# A minibinder against a bacterial DUF4440 protein

The starting design is a 94-residue minibinder that lays its N-terminal loop across the target, a bacterial DUF4440 domain-containing protein, with its first and fourth helices touching alongside. All structures and outcomes here come from a computer model, so they are plausible predictions that no experiment has checked.

Target: MGSEHLSMLEEQLRRAMIDSDLSTLDQLLADDLIFTNHLGQVMSKQDDLEAHRTGFVNIHSIVQSVQITRSQEEMAIVSVHSHICGEFGGMPSDVSLRFTRIWQRRNHQQWQVVAAHSTLVQEI

Starting binder: MFGPSPEDKLVVEALMFLEENPDASEDDLKAFIEEQSDDYDPEYVELVIKNADKLLEYVNEMKELYGVPLSEEEQNIILAKFLSVLERDYEESR

Backbone model:
């Protein structure tokens, strides 16, 4: 419920993406998720799960920093810098992205990402 | 939550083909896309083939401006431009 709980959810998501943990991703992502990736494509939860299931995406590391949060009773906003190393479709990737994620409380104990947006970050 | 849609794997493969084959013609690119086509939605394959000349153009423009090999930032720019072209073409044909 507080910022520590939200940080634990964000850590669970980070590990699940690295591990391609479909069960955890299914629990943390809303069925009606709207995700806009850094290429401007709008992707669904099914698109994200399929990318992990088939091995199209393979993430080696995600290093998160500069996390900003705003919390309300039933909703939280996270902005986080993520340095990601991995591959997609066999193409190597080593990028920095800033994600904005919107978490929503579905019941007393479950929070899910209902919206996300990422953009490329150039570090100077 | 990372990378392009898995359905866009064909476009990623086409970009990699052009980087691995710097002398490839538009016809070579179209032949490559045709060879991959059994794994993809035929309508999507046709959309990519119809616009293959633009993918080649964008790759050649970036190579002329920035040299070879293409950086990841340059690859992302090409992908973003080309995927936008495909989306626009799809909408206009509906």
């Amino acid at each position: 419920m507080g910022s520590e709980h939200l940080s634990m959810l964000e850590e669970q998501l980070r590990r699940a993406m690295i591990d391609s943990d479909l069960s955890t991703l299914d629990q943390l992502l809303a069925d009606d998720l709207i995700f806009t990736n850094h290429l401007g494509q709008v992707m669904s939860k099914q698109d994200d799960l399929e990318a992990h299931r088939t091995g199209f995406v393979n993430i080696h590391s995600i290093v998160q920093s500069v996390q900003i949060t705003r919390s309300q009773e039933e909703m939280a906003i996270v902005s986080v810098h993520s340095h990601i190393c991995g591959e997609f479709g066999g193409m190597p990737s080593d990028v920095s992205l800033r994600f904005t994620r919107i978490w929503q409380r579905r019941n007393h104990q479950q929070w899910q990402v209902v919206a996300a947006h990422s953009t490329l970050v150039q570090e100077i | 939550m990372f990378g392009p849609s898995p359905e866009d794997k064909l476009v990623v493969e086409a970009l990699m083909f052009l980087e691995e084959n710097p002398d490839a013609s538009e016809d070579d690119l179209k032949a490559f896309i045709e060879e991959q086509s059994d794994d993809y939605d035929p309508e999507y394959v046709e959309l990519v083939i119809k616009n293959a000349d633009k993918l080649l153009e964008y790759v050649n423009e970036m190579k002329e401006l920035y040299g070879v090999p293409l950086s990841e930032e340059e690859q992302n720019i090409i992908l973003a431009k080309f995927l936008s072209v495909l989306e626009r073409d799809y909408e206009e044909s509906r």

The binder's Phe2 sits among the target's Val57, Ile59, Ile84 and Phe88, while the loop backbone hydrogen-bonds to target Asn37, Gln41 and Asp48. Helix 1 leans on target Phe56 and the Phe88–Met91 stretch, and helix 4 reaches target Leu39, Ser93 and Gln122. Every mutation is made in the binder and compared with the template, the best design so far.

## The loop and helix 4

What does Pro4Glu do to predicted affinity? It lowers it. Proline rests against target Leu39, Phe56 and Phe88, whereas the mutant has no reliable pose. A flexible, charged side chain is probably a poor substitute for a rigid ring on this greasy patch.

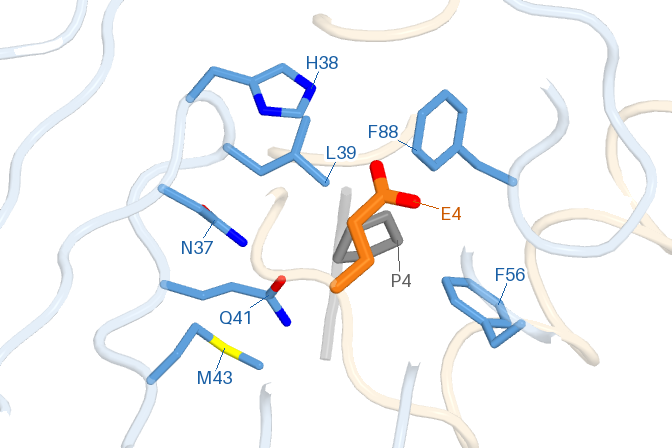
Pro4Glu near target Leu39, Phe56 and Phe88, with the old side chain gray, the new one orange and target residues blue. Throughout, dashed lines are the polar contacts of just the one model drawn; the description keeps to bonds found in a majority of the models.

Does Glu73Ile improve binding? Yes, the model says it does, and this mutant becomes the template. The helix 4 glutamate hydrogen-bonded to target Gln122, and isoleucine packs against that residue instead. Binder Asn76 also gains a hydrogen bond to target His38. Nonpolar contact may be worth more here than an exposed polar bond.

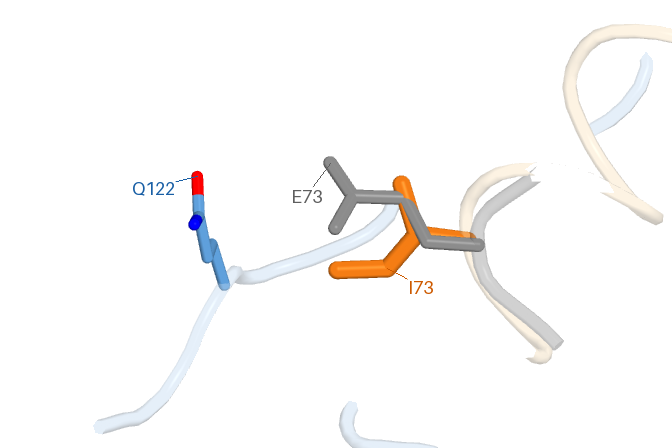
Glu73Ile beside target Gln122.

Does Gly3Ala sacrifice binding strength? Yes, a great deal in the prediction. Glycine's backbone hydrogen-bonds to target Asn37, but with alanine the binder cannot be placed with confidence. The loop may need glycine's small size or its unusual backbone angles.

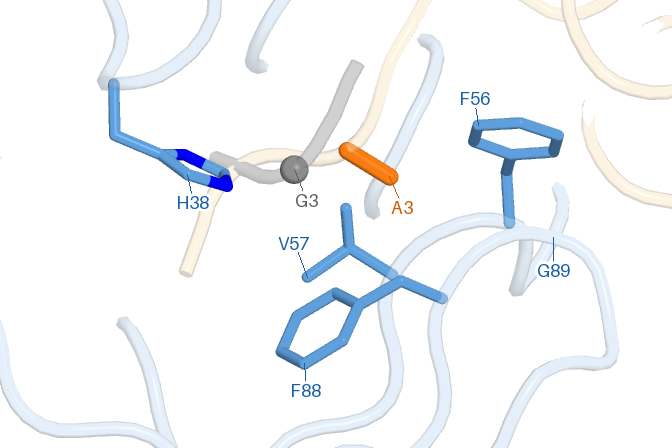
Gly3Ala near target His38, Phe56 and Phe88.

Does Ala80Asn gain or lose affinity relative to the template? It is predicted to lose heavily. Alanine, on helix 4, nestles against target Leu39, and asparagine hydrogen-bonds to that residue's backbone instead. The new bond apparently cannot pay for a larger side chain in a close fit.

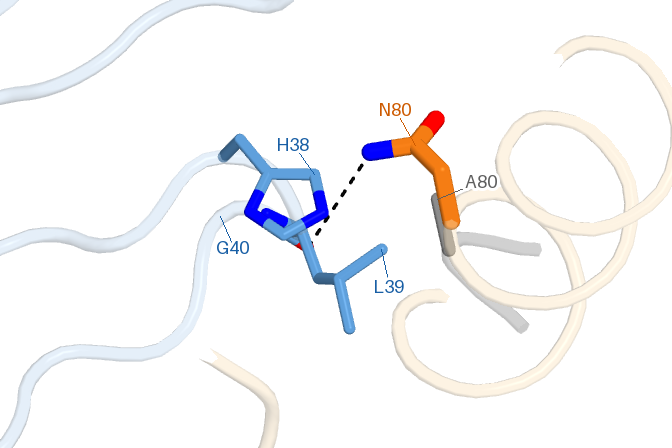
Ala80Asn beside target His38, Leu39 and Gly40.

What does Gly3Ser do to modelled affinity? It lowers it. Serine touches target Phe56 and Phe88, but the backbone bond to Asn37 goes, and binder Pro6 comes away from target Asp47 and Phe56. Again a side chain seems to disturb the loop, though the contacts don't explain why serine costs less than alanine.

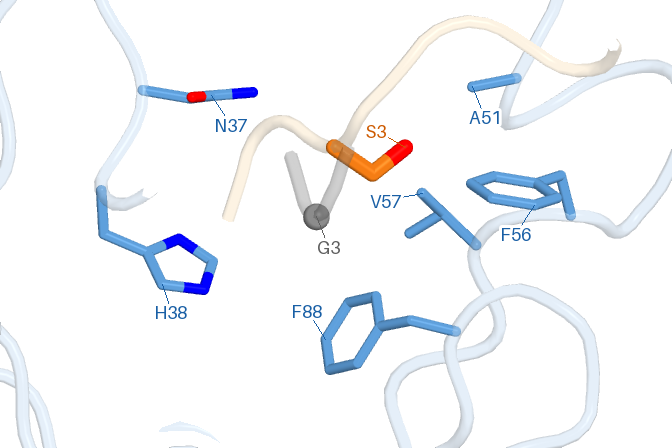
Gly3Ser among target Asn37, Phe56 and Phe88.

Does Phe2Lys improve binding? No, predicted binding is far worse, and no dependable pose emerges. In this template's model, Phe2 only grazes target Phe35 and Asp48, which explains little. In the starting model, however, it fills a hydrophobic pocket, where a charged lysine would be unwelcome.

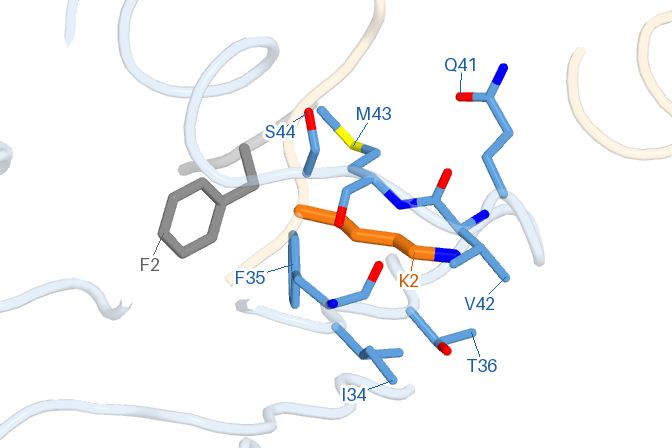
Phe2Lys, laid onto the earlier design's pose, near target Phe35, Gln41 and Met43.

## Around target Gln41 and Asn37

Does Ser5Ala sacrifice binding strength? No, computed strength improves, and the mutation joins the template. Both residues hydrogen-bond to target Gln41 through the backbone, so the hydroxyl looks dispensable. The unchanged contacts leave the gain itself unexplained.

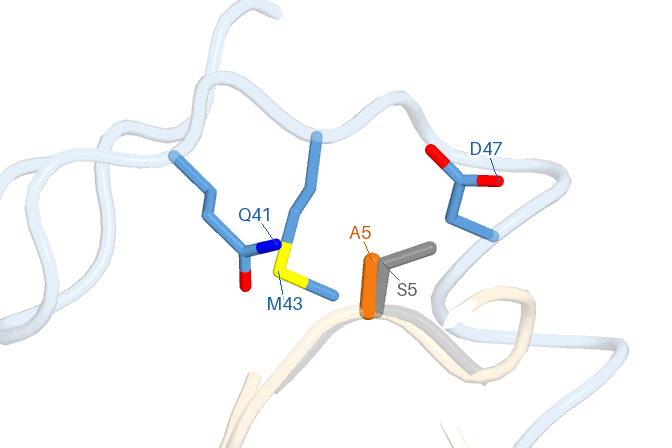
Ser5Ala near target Gln41, Met43 and Asp47.

Does Gly3Ala gain or lose affinity on this updated template? It loses a great deal of predicted affinity. Glycine again bonds to target Asn37, and the alanine mutant again lacks a trustworthy pose. The change two residues along has evidently not made this position more forgiving.

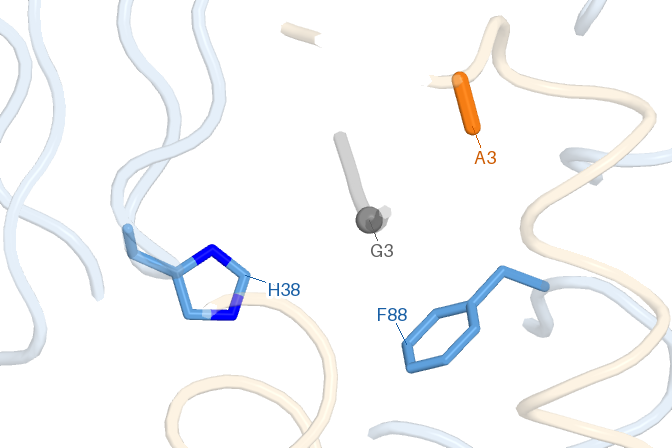
Gly3Ala, laid onto the earlier design's pose, near target His38 and Phe88.

What does Leu83Ala do to expected affinity? It lowers it sharply. Leucine reaches from helix 4 to target Gln41, and without it the model finds no convincing arrangement. Alanine is probably too short to bridge the gap, and may also support the binder's own fold less well.

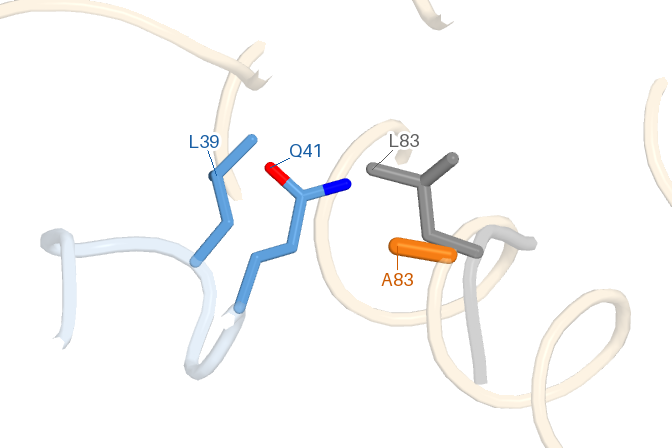
Leu83Ala beside target Leu39 and Gln41.

## The Ser93 strand and the surface around Phe56

Does Glu72Ser improve binding? Yes, by a large predicted margin, making this the new template. Serine keeps glutamate's packing against target Ser93 and Asp94 and its hydrogen bond to the Asp94 backbone. The bond to Ser93 passes to binder Asn76, and binder Gln75 now meets target Met91. A short, neutral residue plausibly lets helix 4 settle in while removing an acid from beside Asp94.

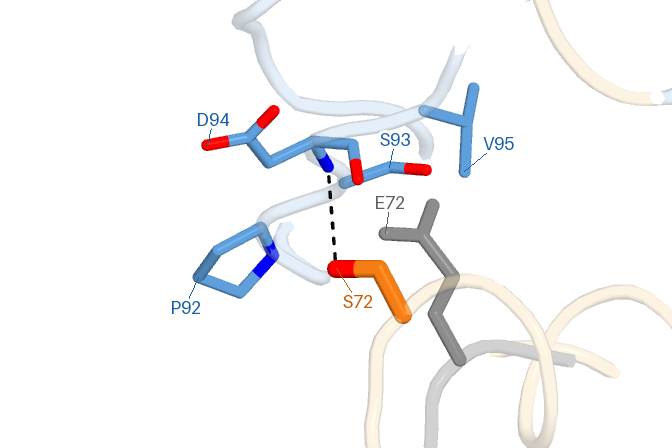
Glu72Ser against target Ser93, Asp94 and Val95.

Does Pro6Asp sacrifice binding strength? Yes, severely, according to the model. Proline lies against target Asp47, Glu50, Ala51 and Phe56. Aspartate keeps Phe56 and hydrogen-bonds to Thr54, but brings its charge close to Glu50, and binder Ala5 loses its bond to target Gln41. Repulsion is a likely cause.

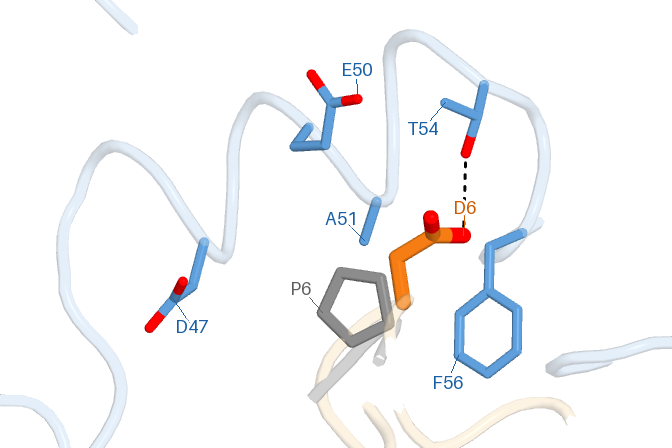
Pro6Asp near target Glu50, Thr54 and Phe56.

Does Pro6Ala gain or lose affinity? Neither, in the prediction, so the template keeps proline. Of proline's partners on the target, alanine retains only Phe56. The ring's wider contacts therefore seem to add little.

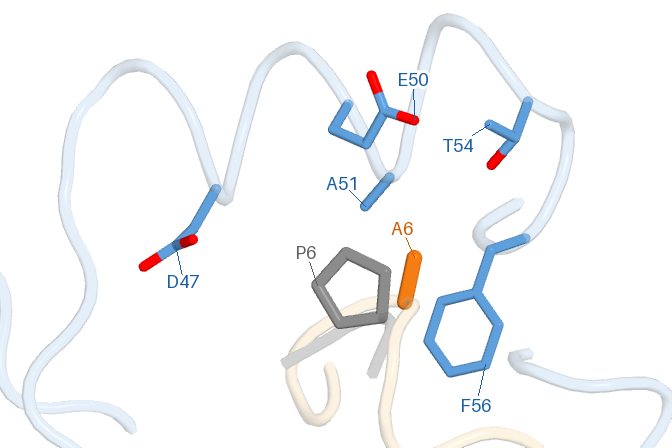
Pro6Ala near target Asp47, Glu50 and Phe56.

What does Lys9Leu do to computed affinity? It lowers it. The helix 1 lysine lies against target Phe56, and leucine keeps that contact while adding Gly89, so the contacts don't account for the loss. Lysine's charge may suit the nearby acidic surface, or its slender chain may fit better.

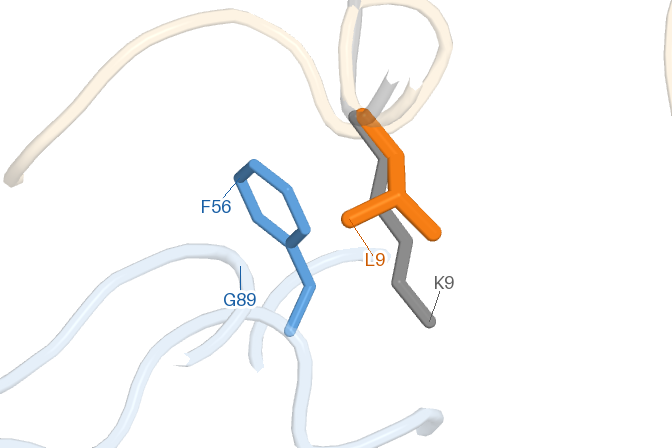
Lys9Leu beside target Phe56 and Gly89.

## Along helix 4 and back to the loop

Does Ile73Phe improve binding? No, it is predicted to be roughly neutral, and isoleucine stays. Isoleucine already touches target Leu120 and Gln122. Phenylalanine adds Val121, and binder Ile77 reaches Leu120. The site seems to have room for a ring without rewarding it.

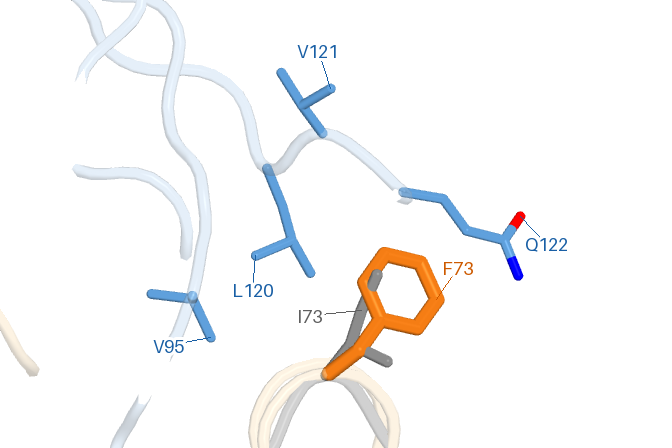
Ile73Phe near target Leu120, Val121 and Gln122.

Does Pro6Gly sacrifice binding strength? Yes, the modelled loss is large. Glycine holds none of proline's contacts steadily, and binder Phe2 shifts from target Val57, Ile59 and Gly86 toward His38 and Leu97. Since alanine is tolerated, the trouble is probably a floppier loop or the lost touch on Phe56.

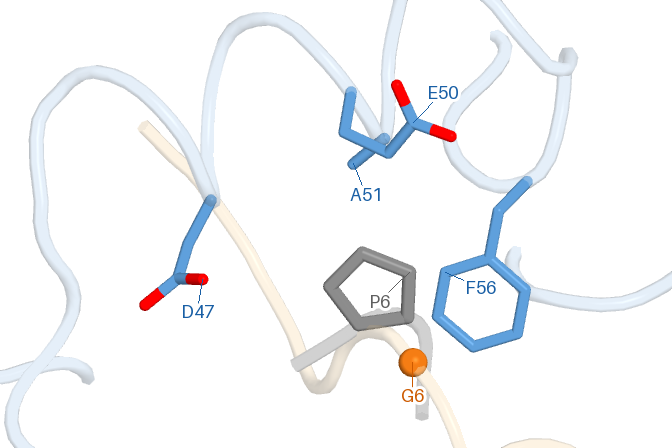
Pro6Gly near target Asp47, Glu50, Ala51 and Phe56.

Does Ala80Val gain or lose affinity? It is expected to lose a great deal. Valine still meets target Leu39, as alanine does, but binder Asn76 loses its bond to target Ser93. With polar asparagine and nonpolar valine both costly, size is the likelier problem, though both also favor a helix less than alanine does.

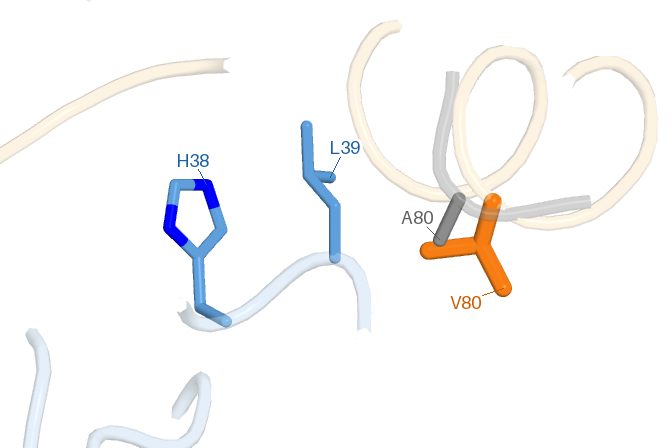
Ala80Val beside target His38 and Leu39.

What does Pro6Asn do to predicted affinity? Nothing meaningful, so the template stands. Asparagine keeps proline's contacts with target Glu50 and Phe56. Like aspartate, it bonds to target Thr54 and costs binder Ala5 its bond to Gln41. That the neutral amide is tolerated points to charge as aspartate's problem.

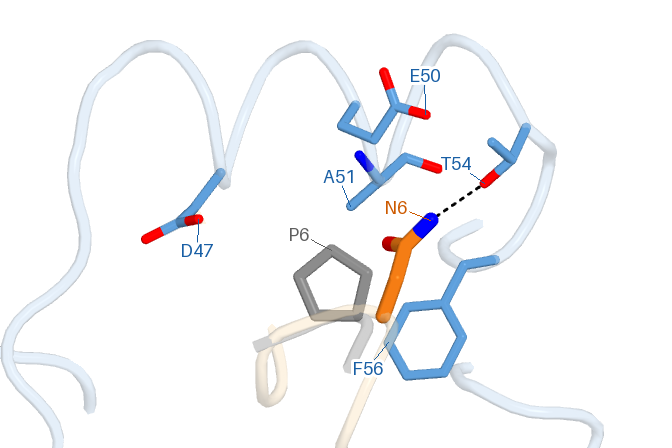
Pro6Asn near target Glu50, Thr54 and Phe56.

## What this target wants

The best design carries Ser5Ala + Glu72Ser + Glu73Ile. It is predicted to bind far better than the start, with a confidently modelled interface.

Final binder: MFGPAPEDKLVVEALMFLEENPDASEDDLKAFIEEQSDDYDPEYVELVIKNADKLLEYVNEMKELYGVPLSSIEQNIILAKFLSVLERDYEESR

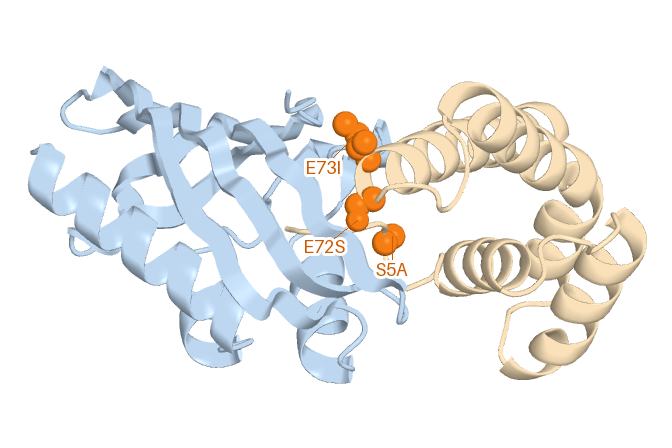
The final complex, with the target pale blue, the binder pale orange and the side chains that differ from the start as orange spheres.

In the binder's loop, the predictions favor Phe2 in the hydrophobic pocket, glycine at position 3 with its backbone bond to target Asn37, and Pro4 against target Leu39, Phe56 and Phe88. Alanine is preferred to serine at position 5. Position 6 accepts proline, alanine or asparagine, all of which are neutral and touch target Phe56. On helix 1, lysine does better than leucine at position 9.

On helix 4, they favor a short serine at 72 beside target Asp94, a hydrophobic residue at 73 against target Leu120 and Gln122, and a small Ala80 and longer Leu83 at target Leu39. They argue against lysine at 2, a side chain at 3, glutamate at 4, 72 or 73, aspartate or glycine at 6, extra bulk at 80 and trimming Leu83.